# Mutating a minibinder against a Roadblock/LAMTOR2 domain

A site that combines hydrophobic helices, a strand edge and scattered charges asks a binder to cover nonpolar surface while satisfying the polar groups beside it. The target here, a Roadblock/LAMTOR2 domain-containing protein from a Planctomycetota bacterium, posed that problem to an 86-residue minibinder. All structures and binding outcomes below were computed, not measured.

Target sequence: MERILIDLNQVAGVKGSMVVTKEGVVVAEALGPDLETESVAAVSSHVIQVAERALESLGRSAFEQFTMTSAHGRMVFVNLDVGYLVVITKMEMRLEQVAIEVESAARKIRGMGKRI

Starting binder: STDYPFAIYKEDGKVYIQISDDGVPVEVYLLLDFELDDDGNISKAIVHLSPNSVYEADEIEATENEIELKFKLSDGSILTFNFILR

The two are predicted to dock like this:
């Protein structure tokens, strides 16, 4: 899992990534020294729960993907069922490339759970 | 001002986030509320970025599989939330 996150971070515009539970338990991380793991996990846990609660108010199921985009960049959250892939990117990274790279990483992580 | 899309850090047991260029870092605080019209469509979306920073979505686009919200912040920047639904 950690290798998949390290490889994802090699993509231009990706600033960091992690796999976390909605309760904030870190499964794996590749954030580097400039981002504190526990802080990103806490923000991610809070955002995930807010997004899920908002969808419940609509009578909807869980999200497949949730993205926050600001003037500074993006946080992308991918539902892995037992956890979430969190990817932080620069604004300059094209949305189409973000979608491709995030989906590729998520597929690889899901494949680890099926491999026995 | 930072290398990351959200300036995220921890200080004295509190986690701070800054979302906009001219925003002051605040302790992590986010709420998102939807209002529905009589047909069950989303008529309003309201984000709270702090107890005192509340924005109504300026744009709401919703389909069976996707919801997109755009909020014009006080600094003139746009915060976008996008859901891909299961």
């Amino acid at each position: 899992m950690e290798r998949i996150l390290i490889d994802l971070n090699q993509v231009a515009g990706v600033k960091g990534s992690m796999v976390v539970t909605k309760e904030g338990v870190v499964v794996a991380e590749a954030l580097g020294p400039d981002l504190e793991t526990e802080s990103v996990a806490a923000v991610s846990s809070h955002v995930i729960q807010v997004a899920e609660r908002a969808l419940e108010s609509l009578g909807r199921s869980a999200f497949e993907q949730f993205t926050m985009t600001s003037a500074h960049g993006r946080m992308v959250f991918v539902n892995l069922d037992v956890g979430y892939l969190v990817v932080i990117t620069k604004m300059e990274m094209r949305l189409e490339q973000v979608a491709i790279e995030v989906e590729s990483a998520a597929r690889k992580i899901r494949g680890m759970g099926k491999r026995i | 001002s930072t290398d990351y899309p959200f300036a995220i850090y921890k200080e004295d047991g509190k986690v701070y986030i800054q979302i906009s260029d001219d925003g002051v870092p605040v302790e992590v605080y986010l709420l998102l509320d939807f209002e529905l019209d009589d047909d069950g469509n989303i008529s309003k979306a309201i984000v709270h970025l702090s107890p005192n920073s509340v924005y109504e979505a300026d744009e709401i686009e919703a389909t069976e599989n996707e919801i997109e919200l755009k909020f014009k912040l006080s600094d003139g920047s746009i915060l976008t939330f996008n859901f891909i639904l299961r």

Each design was made from and compared with the reference, the best binder so far, initially the starting sequence. Mutated residues always belong to the binder.

## Design 1: F81L and I84L

In the binder strand paired with the target, F81 lay against target F66 and M68, and I84 made backbone hydrogen bonds with target E64 and Q65. Predicted binding was unchanged. Both leucines kept these contacts, as might be expected of conservative hydrophobic swaps.

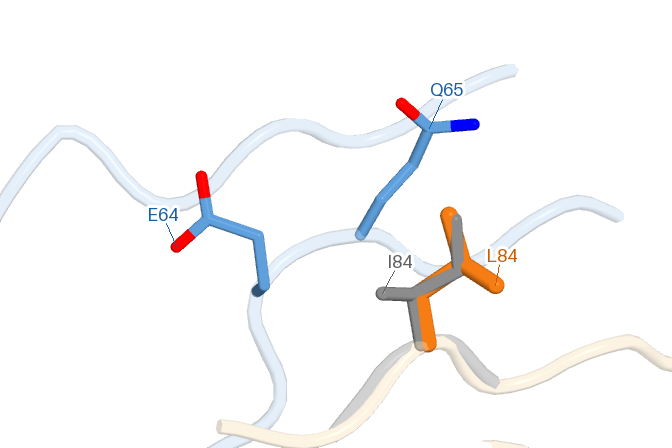
I84L beside target E64 and Q65, with the old side chain gray, the new one orange and target residues blue. These views use one predicted model apiece and draw its polar contacts as dashes; the discussion ignores those that don't recur across predictions.

## Design 2: F6L and Q18R

Loop residue F6 touched target M68, S70 and M75; Q18 had no steady partner. The modelled interaction stayed about the same. L6 retained only M75 and R18 grazed target H72, but new contacts elsewhere, including a backbone bond to target G73, may have compensated.

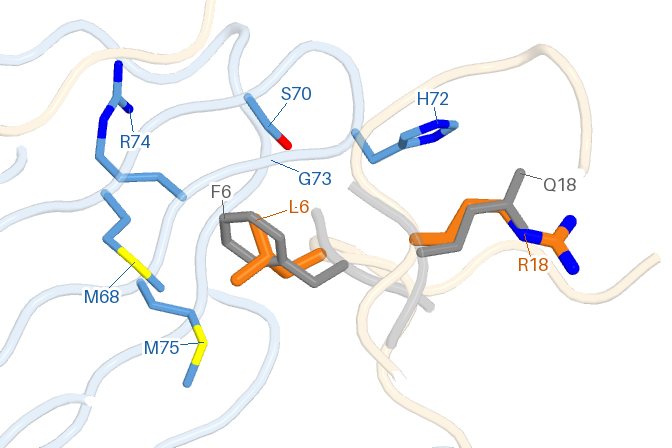
F6L and Q18R near target M68, S70, H72 and M75.

## Design 3: L85A and R86Y

At the binder's C-terminus, L85 rested on target L55 and R60, while R86 formed salt bridges with target E64 and D81. The pair was predicted to weaken binding. A85 hardly reached the target, and Y86 touched only E64. Lost packing, lost charge pairing or both could explain the decline.

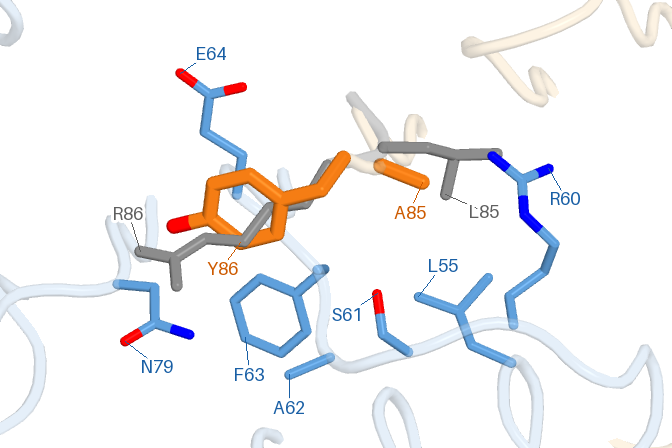
L85A and R86Y near target L55, R60, E64 and N79.

## Design 4: D33E and I42P

Strand residue D33 had no lasting contact, and loop residue I42 met target L58. No change in binding was predicted. E33 remained unengaged, while proline's nonpolar ring still reached L58.

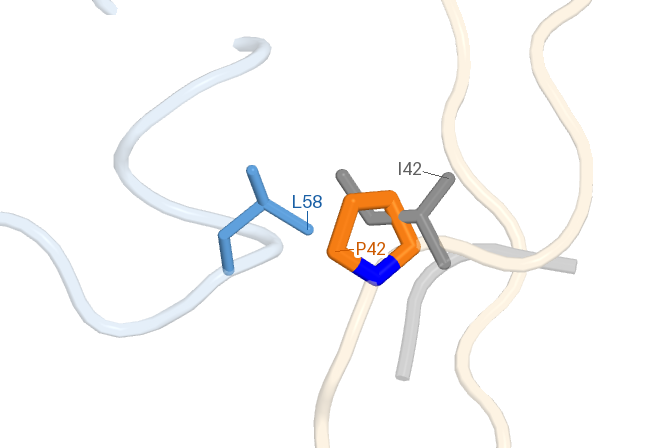
I42P beside target L58.

## Design 5: P5A and Y29S

In the binder's loops, P5 sat against target G73 and I88, and Y29 brushed target H46. Predicted binding held level. A5 touched target K15 instead and S29 stayed peripheral, suggesting that neither original ring was essential.

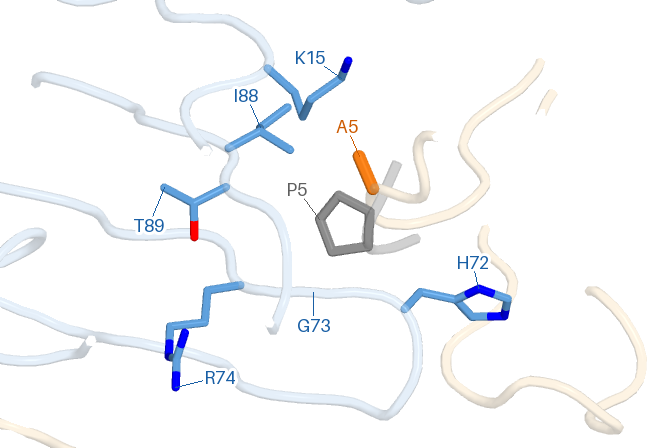
P5A near target K15, G73 and I88.

## Design 6: I8L and I84V

Loop residue I8 contacted target S39, V40, V43 and M75, while I84 paired with the target strand. The mutations had little predicted effect. L8 kept only V40, a loss the outcome did not reflect. V84 preserved the backbone bonds, which require no particular side chain.

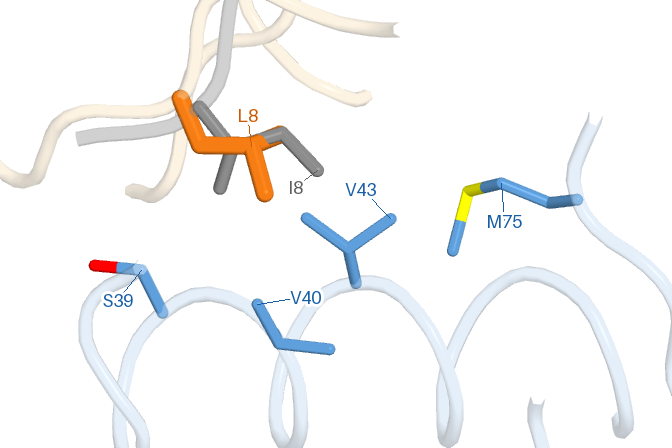
I8L among target S39, V40, V43 and M75.

## Design 7: Y4N and R86K

Near the N-terminus, Y4 lay on target D34 and L35. At the other end, R86 bridged to target E64 and D81 but sat near the like-charged target R110. Together, the mutations were predicted to improve binding, and this design became the reference.

N4 hydrogen-bonded to the backbone of D34, and neighboring binder D3 gained a salt bridge with target K15. K86 lost the E64 bridge but kept D81 without approaching R110. Better polar matching at either end could account for the gain.

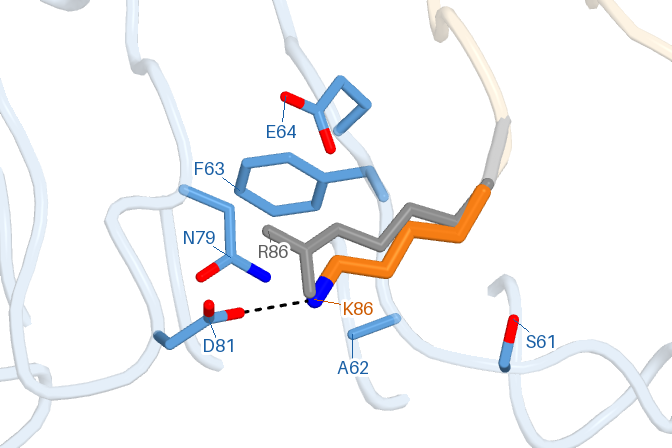
R86K near target A62, E64, N79 and D81.

## Design 8: N4E and T80I

N4 bonded to the backbone of target D34, and strand residue T80 paired with target T69. Predicted binding was reduced. I80 kept its backbone bond, but E4 put a negative charge beside D34, and binder D3 lost its salt bridge. Repulsion was a plausible cause, though neither mutation was tested alone.

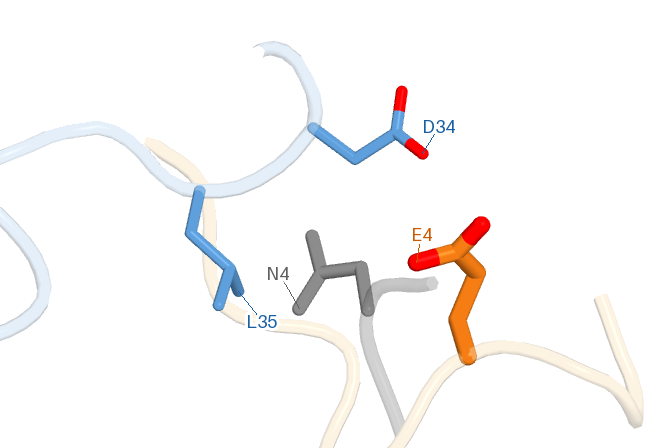
N4E beside target D34 and L35.

## Design 9: Y29L and L36S

Y29 skimmed target H46, while strand residue L36 pressed against target L58. The modelled interaction got weaker. L29 remained marginal, and the small, polar S36 scarcely reached L58, probably leaving that hydrophobic side chain less covered.

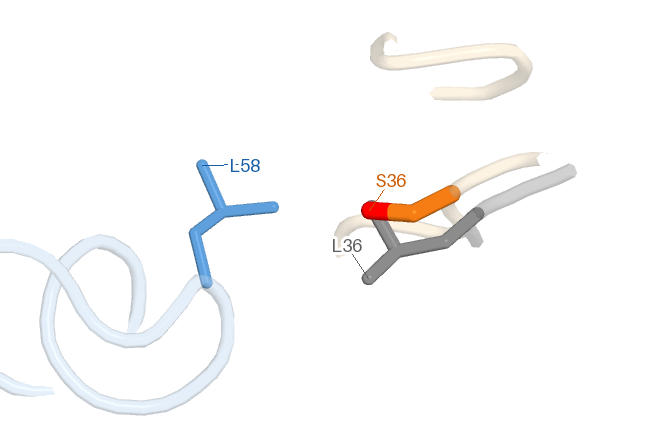
L36S beside target L58.

## Design 10: D3V and L85Y

D3 paired with target K15, and L85 touched target L55 and R60. These mutations were predicted to impair binding. Y85 kept both partners and added a hydrogen bond to R60, but V3 could form no salt bridge, and binder N4 and binder E64 lost their hydrogen bonds. The losses apparently outweighed the gains.

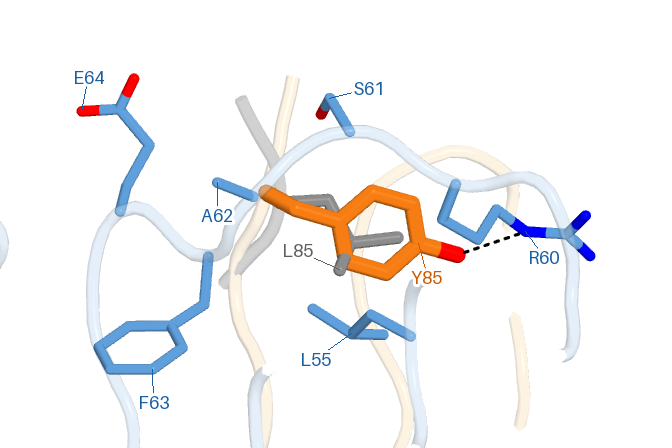
L85Y near target L55 and R60.

## Design 11: I8E and L36Q

I8 occupied the patch around target V40, V43 and M75, and L36 covered target L58. Predicted binding was about the same. The binder shifted, E8 had no steady contact, and binder D3 disengaged. Q36, longer than serine, still reached L58, but the contacts did not explain why the losses were tolerated.

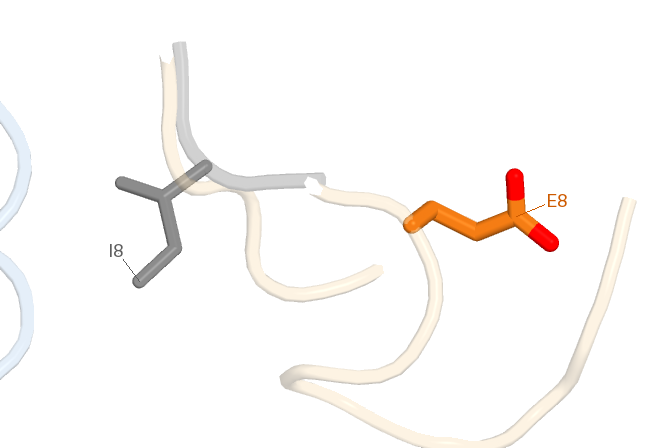
I8E, with the old binder overlaid on the new pose and no target residue close enough to draw.

## Design 12: N82R and K86R

N82 paired through its backbone with target T67, and K86 bridged to target D81. The model favored neither this design nor the reference. R82 kept the backbone bond, while R86 regained both the bridge to target E64 and the proximity to target R110, effects that may have cancelled.

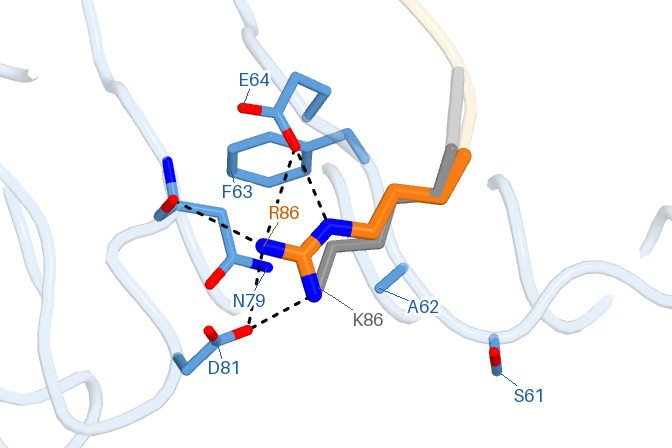
K86R near target F63, E64, N79 and D81.

## Design 13: S20Q and F83N

Loop residue S20 grazed target H72, whereas strand residue F83 nestled among target A51, L55 and F66. Predicted binding was sharply reduced. Q20 stayed peripheral, and N83 lost A51. Placing a polar amide against L55 and F66 was the likely cost, since it would shed water with little hydrogen bonding in return.

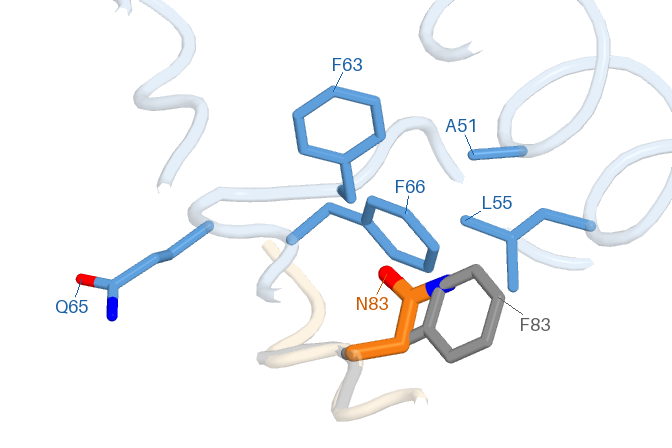
F83N among target A51, L55 and F66.

## Design 14: L31V and L32A

On a strand facing a target helix, L31 brushed target V50 and R53, and L32 lay on target A54. The changes were predicted to diminish binding. Both shorter residues made only glancing contact, and binder L30 lost target V47, suggesting looser packing along the helix.

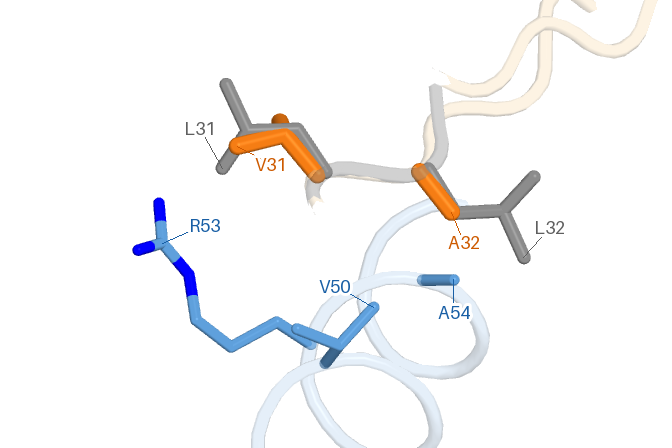
L31V and L32A facing target V50, R53 and A54.

## Design 15: K10M and V15P

In the binder's first two strands, K10 formed a salt bridge with target E38, and V15 touched target S39. The modelled interaction got stronger, making this the new reference. M10 lay against E38 and S39, while P15 met target A42. Nonpolar packing may have been worth more here than the salt bridge, though the two contributions were not separated.

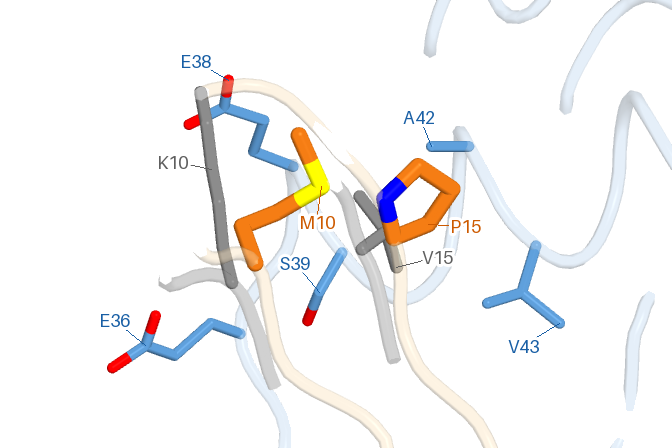
K10M and V15P near target E38, S39 and A42.

## Design 16: Y9D and L31K

Strand residues Y9 and L31 made light contact, the first with target S39 and the second with target V50 and R53. Binding was predicted to weaken. D9 touched target H72 and K31 grazed V50, while binder D3 and N4 lost their salt bridge and hydrogen bond. The new charges may have indirectly disturbed the N-terminal loop.

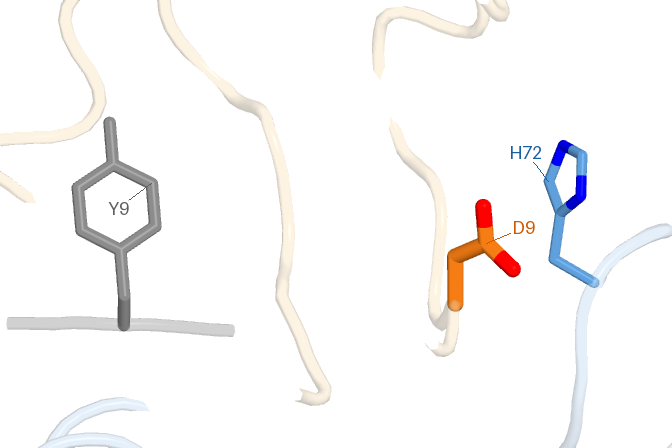
Y9D near target H72, with the old binder overlaid on the new pose.

## Design 17: D33L and F83L

In this reference, D33 bridged to target R53, and F83 contacted target A51, L55 and F66. Predicted binding was unchanged, so the reference stood. L33 lost the bridge, but L83 fitted against target L55, F63 and F66, and binder M10 and K86 gained backbone bonds. Unlike asparagine, leucine probably preserved enough hydrophobic contact.

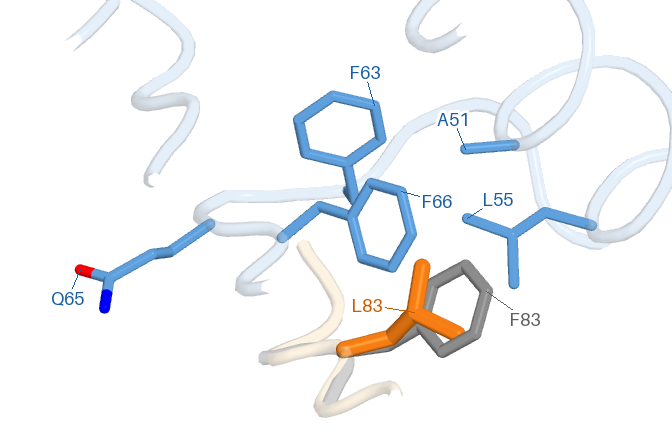
F83L among target A51, L55, F63 and F66.

## The final design

Design 15 was the best overall. Carrying Y4N, K10M, V15P and R86K, it had a confidently modelled interface and was predicted to bind far better than the starting binder.

Final sequence: STDNPFAIYMEDGKPYIQISDDGVPVEVYLLLDFELDDDGNISKAIVHLSPNSVYEADEIEATENEIELKFKLSDGSILTFNFILK

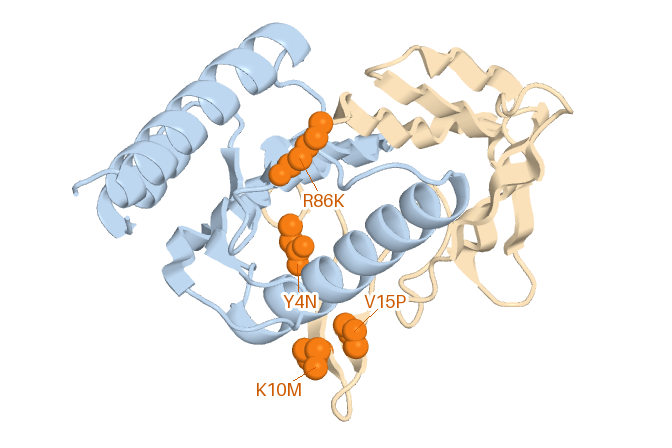
The final complex, with the target pale blue, the binder pale orange and the mutated side chains as orange spheres.

## What this target wants from a binder

The predictions favored a binder strand, residues 80 to 84, paired with target E64 to T69, with varied side chains tolerated at binder 82 and 84. They preferred phenylalanine or leucine at binder 81 and 83, leucine at 85, and side chains at 32 and 36 long enough to reach target A54 and L58.

Around that core, they favored lysine or arginine at binder 86 near target D81, binder D3 and N4 beside target K15 and D34, and binder M10 with P15 against target E38 to A42.

They disfavored designs with a small polar residue at binder 83 most strongly, followed by those with truncated side chains at 32, 36 or 85, an acid at 4, charges added at 9 and 31, or charge removed at 3 or 86. Because the mutations came in pairs, each single-position preference remains an inference.